The binder covers a largely hydrophobic surface of molybdopterin molybdenumtransferase from Mycobacteriales, made up of an exposed strand edge and the helices beside it, with charged side chains at the rim.

Target sequence: MNRVGIVSNDPTELGEIVEGQLNRAEVVVIAGGVGGAAAEAVRSVLSELGEMEVVRVAMHPGSVQGFGQLGRDGVPTFLLPANPVSALVVFEVMVRPLIRLSLGKRHPMRRIVSARTLSPITSVAGRKGYLRGQLMRDQDSGEYLVQALGGAPGASSHLLATLAEANCLVVVPTGAEQIRTGEIVDVAFLAQHG

Starting design, a 79-residue minibinder: DDDDEEEEEEIEEAAFDKVARAILKYASSNSSDWVLIFFFRLNRPNIVFYVEIIFYDDGGITEVIRVHFSPNGVRIRRQ

This is the structural model for those sequences.
């Protein structure tokens, strides 16, 4: 039986749907849970189910995010930004490791390698940068090379297809605003999308 | 044995890939007219989750799509 959508404008219906699912959940993640009118409306409705806090983390992108607990069992709940680039980065950096820790994994974090950047990288001072990129290996030298896919402040994701092509995150230290072409930078491997 | 760990990693990667695909699929607008709510159940060693994909406009919720992910497949249920 398929129903294409909810025809109700009643926010109470959202609260009832979420409450019903909390009995089946150990972690809740709300993508689009901060940074817009829909996010505020959803959080207002869910405030009756528990407490959630919007916080600012010293990272870029995705600095504004949230954490809380919902339901009588206090289910851990994460609020991700509405911007899809930011949401994916925050999920990868904040949520994935915690799920892996909850599963008992010894190495919850992604593998880090050093790579030489093929282009200038611009980030935001005072925040640790996590920039999508394409990691390559030079077969002649054996060196890792990386092309960041969007590094300038104010430069948003160019295309959603470009997001699907990233195979790594370039990690920019908190103190760095600029990394020049040819400099070495840490890179976290992502799962290869096939 | 190492076979169990390799299988668990494949299941985890598939689950996280589905999360990323859901975010990318439904984040096609510059406006904040969508919210995705993921409900994870950690049935060790497996990850099972439901996604409530909520389309919102100035009049309230317009659509909810439910997708269930498990190690044995994906089931889609719409309301």

The binder lays its helix against the target and pairs its first strand with the target's strand. Each trial mutates the running best, initially this starting design. However plausible they seem, all structures and binding effects here are computed predictions, not measurements.

## Trial 1: positions 37 and 52

Q: Does binding get worse or better with leucine in place of Ile37 and lysine in place of Glu52?

A: Much worse, most likely. Binder Ile37 rests against target Ile30, while Glu52 grazes target Ile17 and Gln21. The variant has no reliable pose, so the altered shape and the reversed charge both remain suspects.

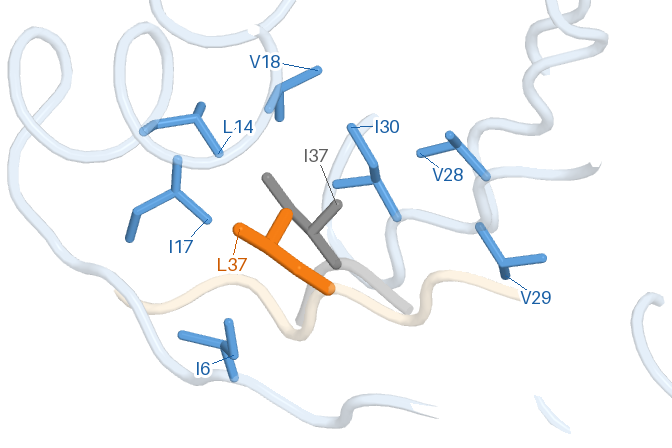
Leucine in place of binder Ile37 near target Val28, Val29 and Ile30, with the old side chain gray, the new one orange and the target's residues blue. Here and below, any dashes link polar atoms that lie close in one sampled model; the text goes by what most predictions agree on, which may be fewer bonds.

## Trial 2: positions 32 and 60

Q: Does the variant with aspartate in place of Ser32 and lysine in place of Gly60 outperform the running best?

A: Yes, it is predicted to, and both mutations carry forward. Asp32, like the serine, only brushes the target loop around Ala38, and Lys60 finds no lasting partner. Binder Trp34 gains contact with target Gly32, but these small changes do not clearly explain the improvement.

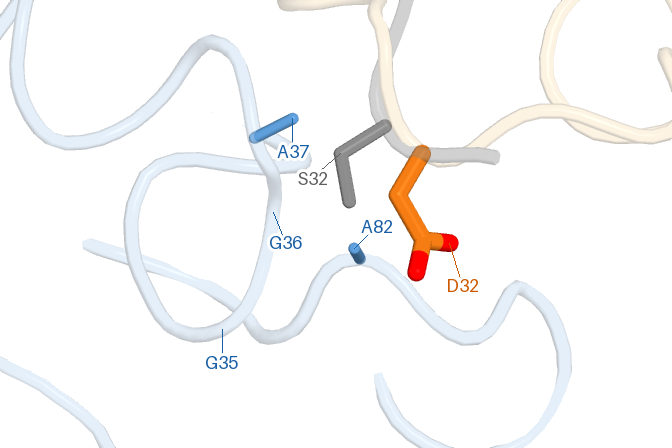
Aspartate in place of binder Ser32 near target Gly35, Gly36 and Ala37.

## Trial 3: positions 16, 38 and 50

Q: With glutamine in place of Phe16, isoleucine in place of Phe38 and aspartate in place of Tyr50, does the binder gain or lose affinity?

A: It loses a great deal of predicted affinity. Binder Phe16 lies against target Phe91, Arg96 and Ile99, Phe38 against target Val29, and Tyr50 against target Gln21. Removing these rings together plausibly strips away too much packing, and no dependable pose remains.

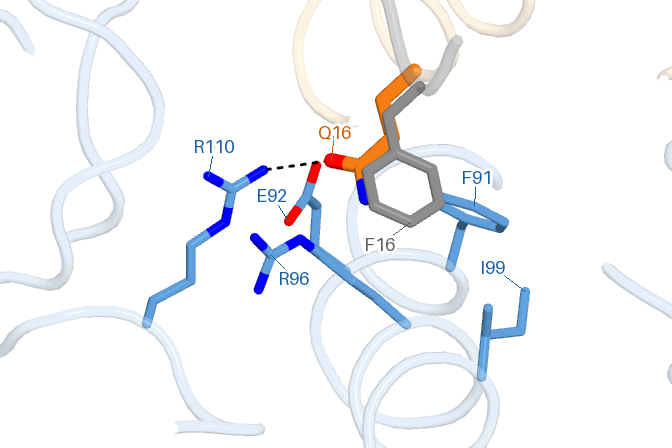
Glutamine in place of binder Phe16 near target Phe91, Arg96 and Ile99.

## Trial 4: positions 12 and 42

Q: Would arginine in place of Glu12 and alanine in place of Leu42 be a step backward?

A: Yes, predicted binding worsens sharply, with no convincing pose. Binder Glu12 forms salt bridges with target Arg100 and Lys105, which could repel an arginine. Alanine also offers less surface than Leu42 to target Glu26 and Ile99. Either change could be responsible.

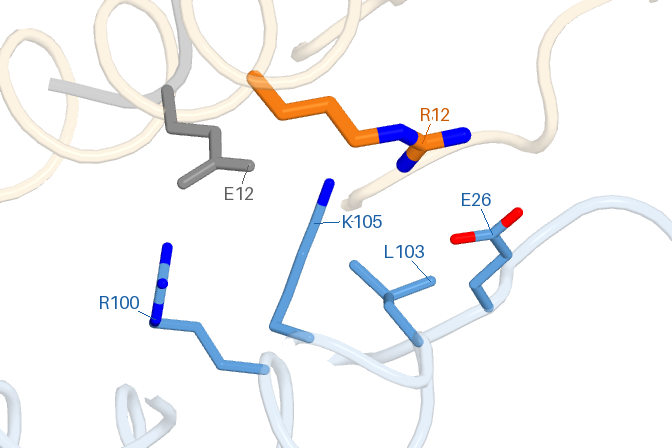
Arginine in place of binder Glu12 near target Arg100, Leu103 and Lys105.

## Trial 5: positions 22 and 40

Q: Can you tell me whether binding gets worse or better with serine in place of Ala22 and leucine in place of Phe40?

A: Far worse, most likely, and the pose becomes uncertain. Binder Ala22 has no regular target contact, whereas Phe40 touches target Val27, Val29, Phe91 and Ile99. Leucine may fill that space poorly, though serine could also weaken the binder's helix.

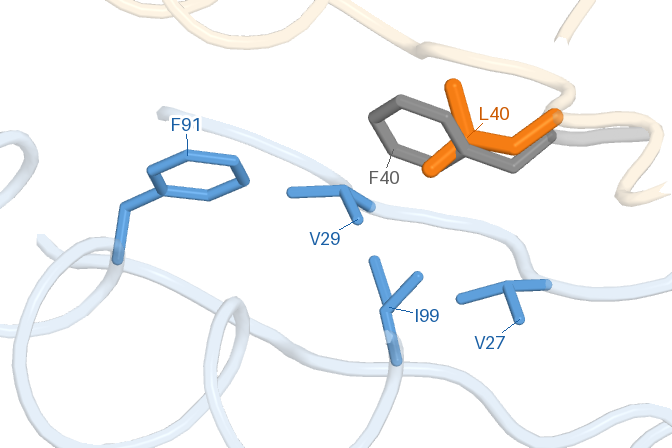
Leucine in place of binder Phe40 near target Val27, Val29, Phe91 and Ile99.

## Trial 6: positions 52 and 64

Q: Do threonine in place of Glu52 and isoleucine in place of Val64 outperform the running best?

A: Yes, the pair is predicted to bind better, and both are kept. Binder Glu52 lies against target Ile17, whereas Thr52 nestles against target Gln21 and hydrogen-bonds to it. Ile64, like the valine, makes only light contact. A short, uncharged polar residue may suit this spot, though neither mutation is tried alone.

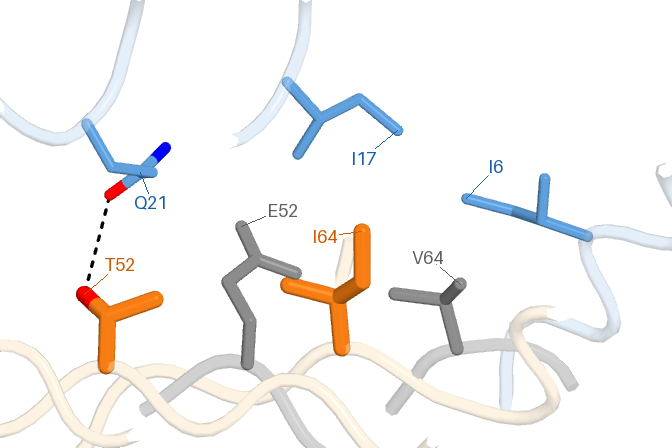
Isoleucine in place of binder Val64 and threonine in place of Glu52 near target Ile6, Ile17 and Gln21, with the old binder laid onto the new pose.

## Trial 7: positions 27 and 28

Q: Is affinity gained or lost with glycine in place of Ala27 and alanine in place of Ser28?

A: Neither; predicted affinity is about unchanged, and the running best stands. Losing the methyl group of binder Ala27 loosens its contact with target Pro84, and position 28 stays clear of the target. This stretch of loop seems to contribute little.

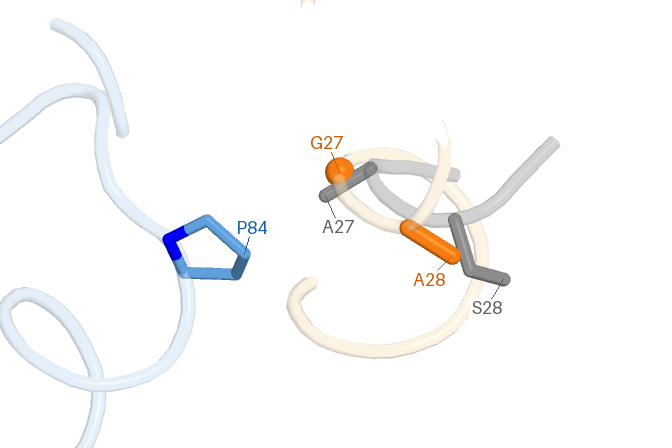
Glycine in place of binder Ala27 and alanine in place of Ser28 near target Pro84.

## Trial 8: positions 12, 36 and 42

Q: Would leucine in place of Glu12, valine in place of Leu36 and phenylalanine in place of Leu42 set the binder back?

A: No, they are a predicted step forward, and all carry on. Binder Phe42 spreads over target Glu26, Ile99 and Leu103, plausibly covering more hydrophobic surface. Val36 preserves the backbone hydrogen bond to target Ala31. Leu12 keeps contact with target Leu103 but gives up the salt bridges. Binder Glu9 and Glu13 pick up target Lys105 and Arg100, respectively, which may compensate.

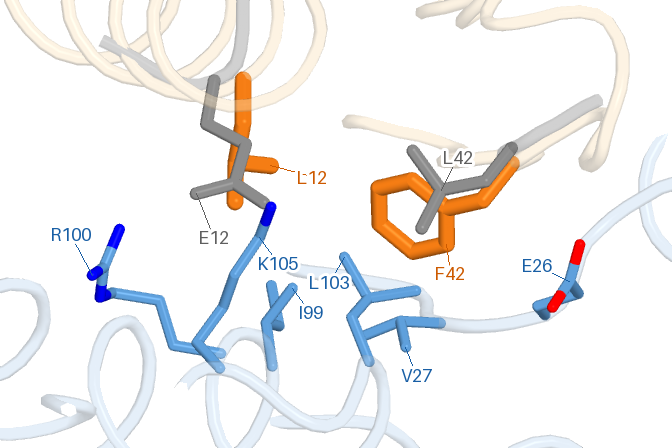
Phenylalanine in place of binder Leu42 and leucine in place of Glu12 near target Glu26, Ile99, Arg100, Leu103 and Lys105.

## Trial 9: position 33

Q: Does asparagine in place of Asp33 make binding worse or better?

A: Better, most likely, and this becomes the running best. Binder Asn33 loses the aspartate's hydrogen bond to the backbone of target Ala38. However, binder Asp32 now settles against target Gly36 and Ala37, forming a backbone hydrogen bond with the latter. Removing one of the adjacent negative charges may let the loop fit better.

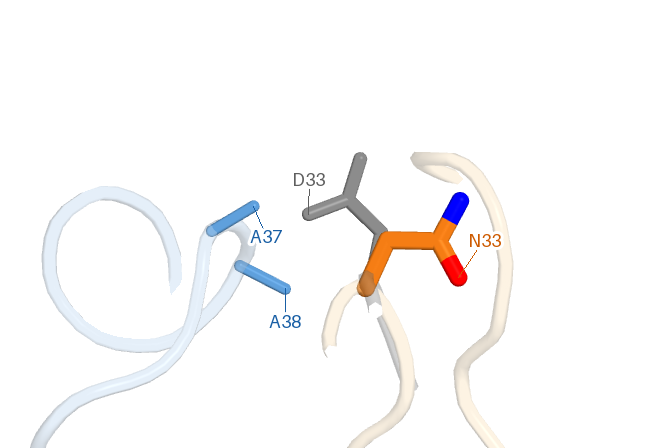
Asparagine in place of binder Asp33 near target Ala37 and Ala38.

## Trial 10: positions 26 and 42

Q: Does the variant with alanine in place of Tyr26 and leucine in place of Phe42 beat the running best?

A: No, it is predicted to underperform. Binder Ala26 loses the tyrosine's slight touch on target Pro84. Leu42 still meets target Ile99 but no longer packs against Glu26 or Leu103, and binder Arg44 loses its hydrogen bond to that leucine's backbone. Thinner packing is a possible cause.

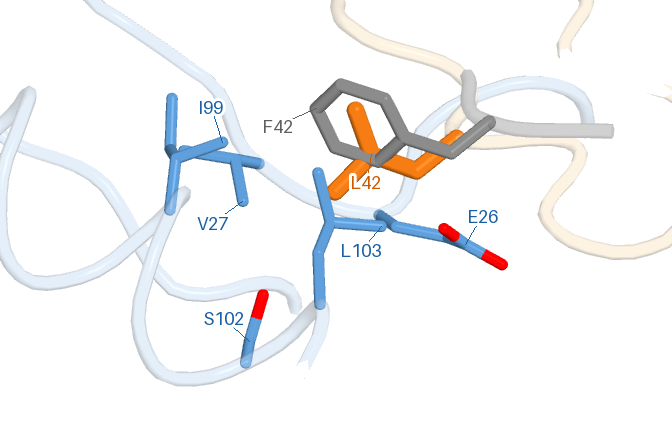
Leucine in place of binder Phe42 near target Glu26, Ile99 and Leu103.

## Trial 11: position 40

Q: Does the binder gain or lose affinity with glutamine in place of Phe40?

A: It loses predicted affinity heavily. Binder Phe40 covers target Val27 and Val29 while its backbone pairs with Glu26 and Val27. Gln40 abandons these for target Gln21, Arg24 and Ala25, and the pose moves. With the leucine result, this suggests that the aromatic ring helps anchor the strand.

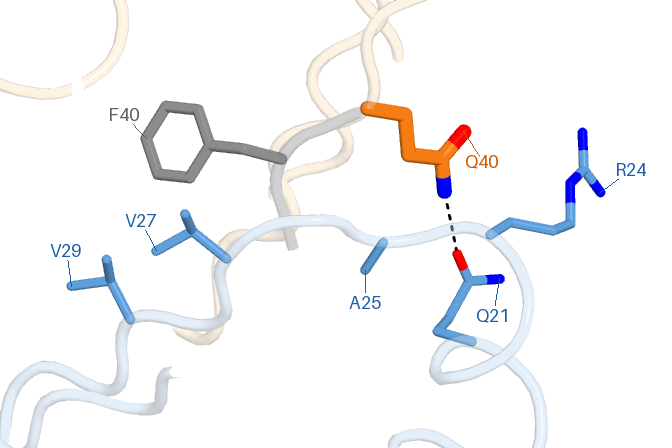
Glutamine in place of binder Phe40 near target Gln21, Arg24, Ala25, Val27 and Val29.

## Trial 12: position 42

Q: Would leucine in place of Phe42, on its own, be a step backward?

A: Yes, a large one in predicted binding. Binder Leu42 keeps the ring's partners, so local contacts do not explain the size of the drop, or why it exceeds that of trial 10. Farther away, binder Asp32 leaves target Gly36 and Ala37, and Trp34 loses its hydrogen bond to target Ala82. The larger ring may help seat the whole strand.

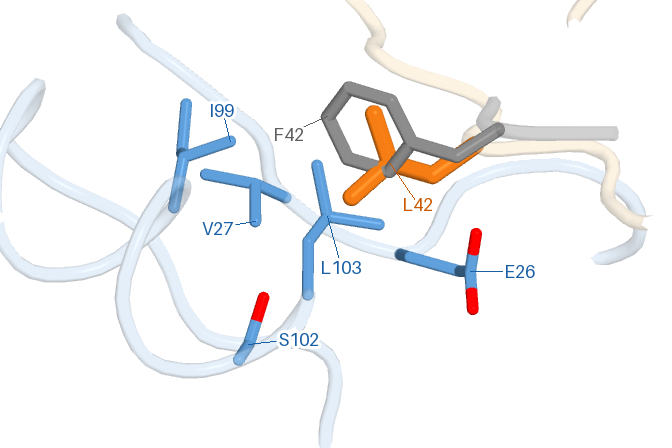
Leucine in place of binder Phe42 near target Glu26, Val27, Ile99 and Leu103.

## Trial 13: positions 32 and 66

Q: Is binding worse or better with asparagine in place of Asp32 and glutamine in place of Arg66?

A: Worse, most likely. Binder Asn32 only skims target Ala37, losing the aspartate's close fit and backbone hydrogen bond. Gln66 drops the arginine's faint contact with target Gln21. The loosened loop is the more visible change, but the effects cannot be separated.

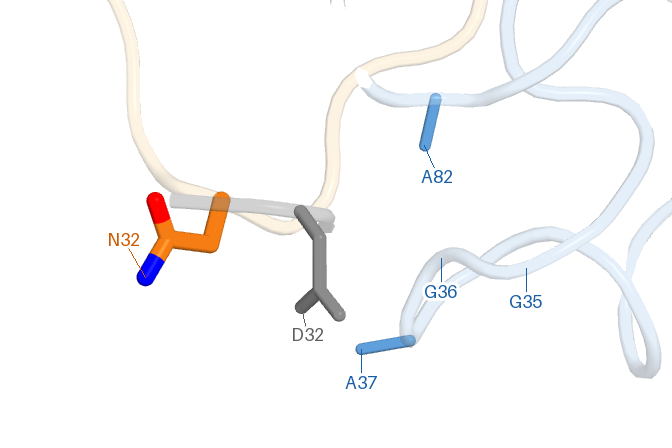
Asparagine in place of binder Asp32 near target Gly35, Gly36 and Ala37.

## Trial 14: positions 38 and 41

Q: Do glutamine in place of Phe38 and phenylalanine in place of Arg41 outperform the running best?

A: No, they are predicted to underperform badly. Binder Gln38 gives up packing and backbone pairing with target Val29 and hydrogen-bonds to target Gln21 instead. Position 41 moves from target Arg24 to Glu26, Val27, Ile99 and Leu103, where binder Phe40 and Phe42 normally sit. The changed pose suggests that the strand slips out of register.

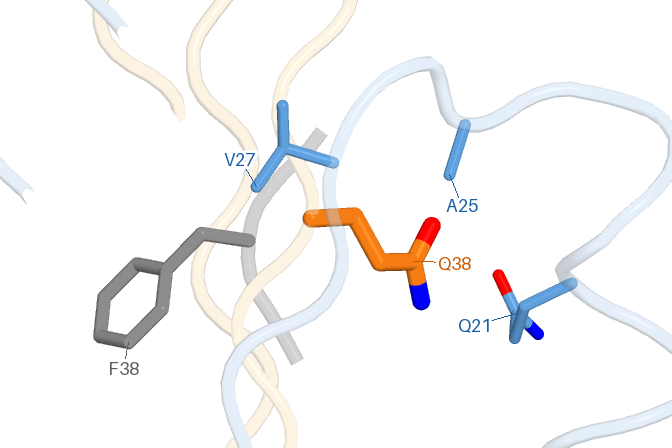
Glutamine in place of binder Phe38 near target Gln21, Ala25 and Val27, with the old binder laid onto the new pose.

## Trial 15: positions 13 and 39

Q: Do aspartate in place of Glu13 and alanine in place of Phe39 gain or lose affinity?

A: They lose predicted affinity. Binder Glu13 forms salt bridges with target Arg96, Arg100 and Arg110, but the shorter aspartate reaches only Arg96. Binder Phe39 fits among target Val18, Gln21, Ala25 and Val28, of which alanine retains only Gln21. The binder repositions, and both losses could contribute.

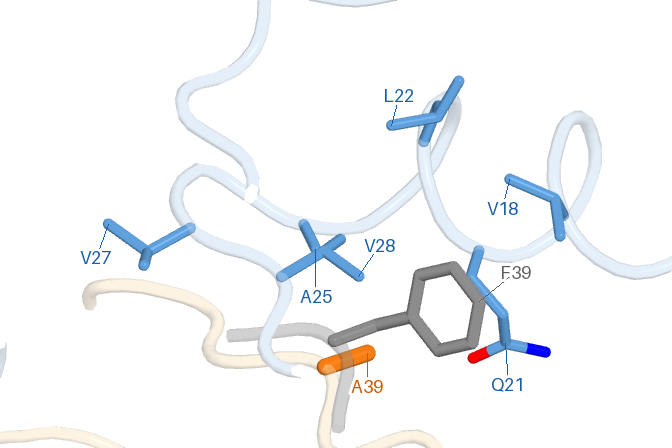
Alanine in place of binder Phe39 near target Val18, Gln21, Ala25 and Val28.

## Trial 16: position 39

Q: Would lysine in place of Phe39 be a step backward?

A: Yes, predicted binding worsens. Binder Lys39 touches target Gln21 and Ala25 and hydrogen-bonds to the backbone of Asn23, but leaves Val18 and Val28 as the pose changes. Alanine also misses these valines, so the site probably favors a bulky hydrophobic group.

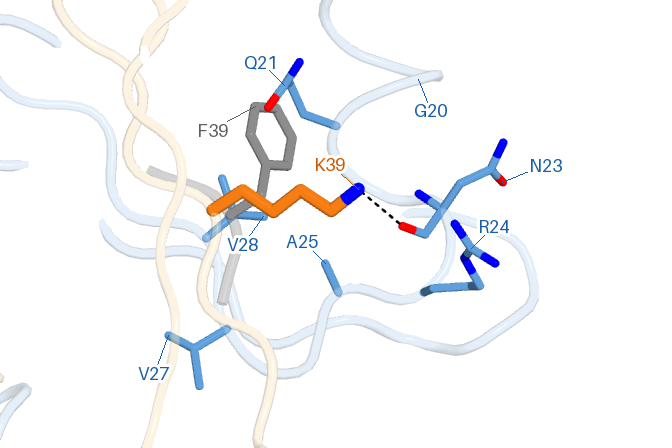
Lysine in place of binder Phe39 near target Gln21, Asn23, Ala25 and Val28.

## Trial 17: position 8

Q: Can you tell me whether binding gets worse or better with tyrosine in place of Glu8?

A: Much worse, most likely. Binder Glu8 forms a salt bridge with target Lys105, which the uncharged tyrosine merely grazes. Binder Glu5 picks up that lysine, apparently without making good the loss. Binder Ile23 and Trp34 also lose contact with target Ala87 and Pro84, respectively, so the effect may reach beyond the charge pair.

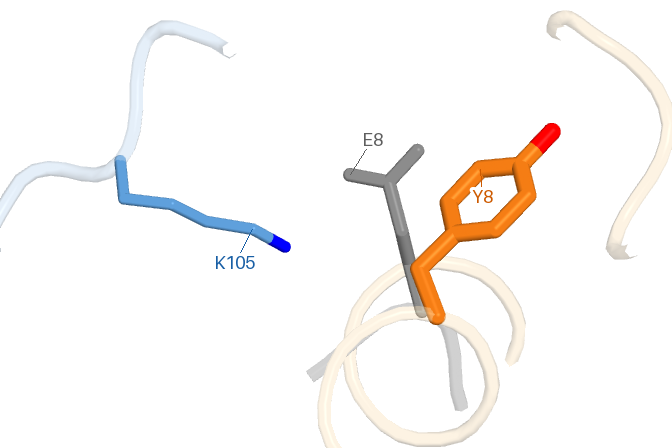
Tyrosine in place of binder Glu8 near target Lys105.

## What the target wants

The overall best design comes from trial 9 and is predicted to bind far better than the start, with a confidently modelled interface. It carries Leu12, Asp32, Asn33, Val36, Phe42, Thr52, Lys60 and Ile64.

Final sequence: DDDDEEEEEEILEAAFDKVARAILKYASSNSDNWVVIFFFRFNRPNIVFYVTIIFYDDGKITEIIRVHFSPNGVRIRRQ

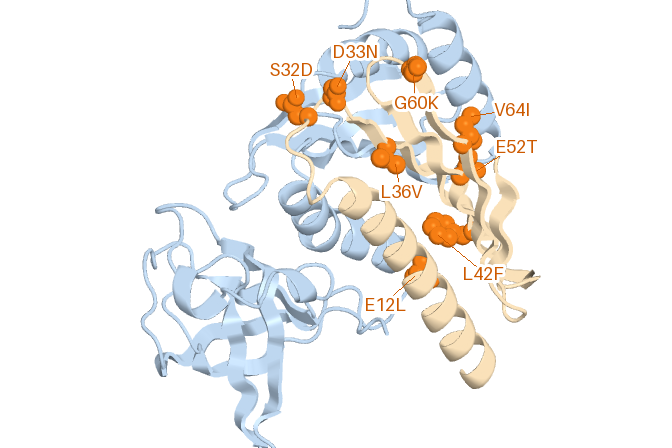
The final complex, with the target pale blue, the binder pale orange and the side chains that differ from the start as orange spheres.

The predictions favor a binder strand paired with the target from Glu26 to Ala31 and lined with aromatic rings. Single mutations support Phe39 against target Val18 and Val28, Phe40 against Val27 and Val29, and Phe42 against Ile99 and Leu103. Binder Phe16 and Phe38 also look important, though they are changed only alongside other residues.

At the rim, the predictions favor glutamate at binder position 8 for target Lys105 and, less certainly, at 13 for the nearby arginines, while position 12 can be hydrophobic. They also favor Asp32 beside a neutral Asn33 at the target's glycine-rich loop, and perhaps a small polar residue at 52 for target Gln21. They disfavor shrinking the strand's rings or making them polar, even when the replacement finds a new hydrogen bond.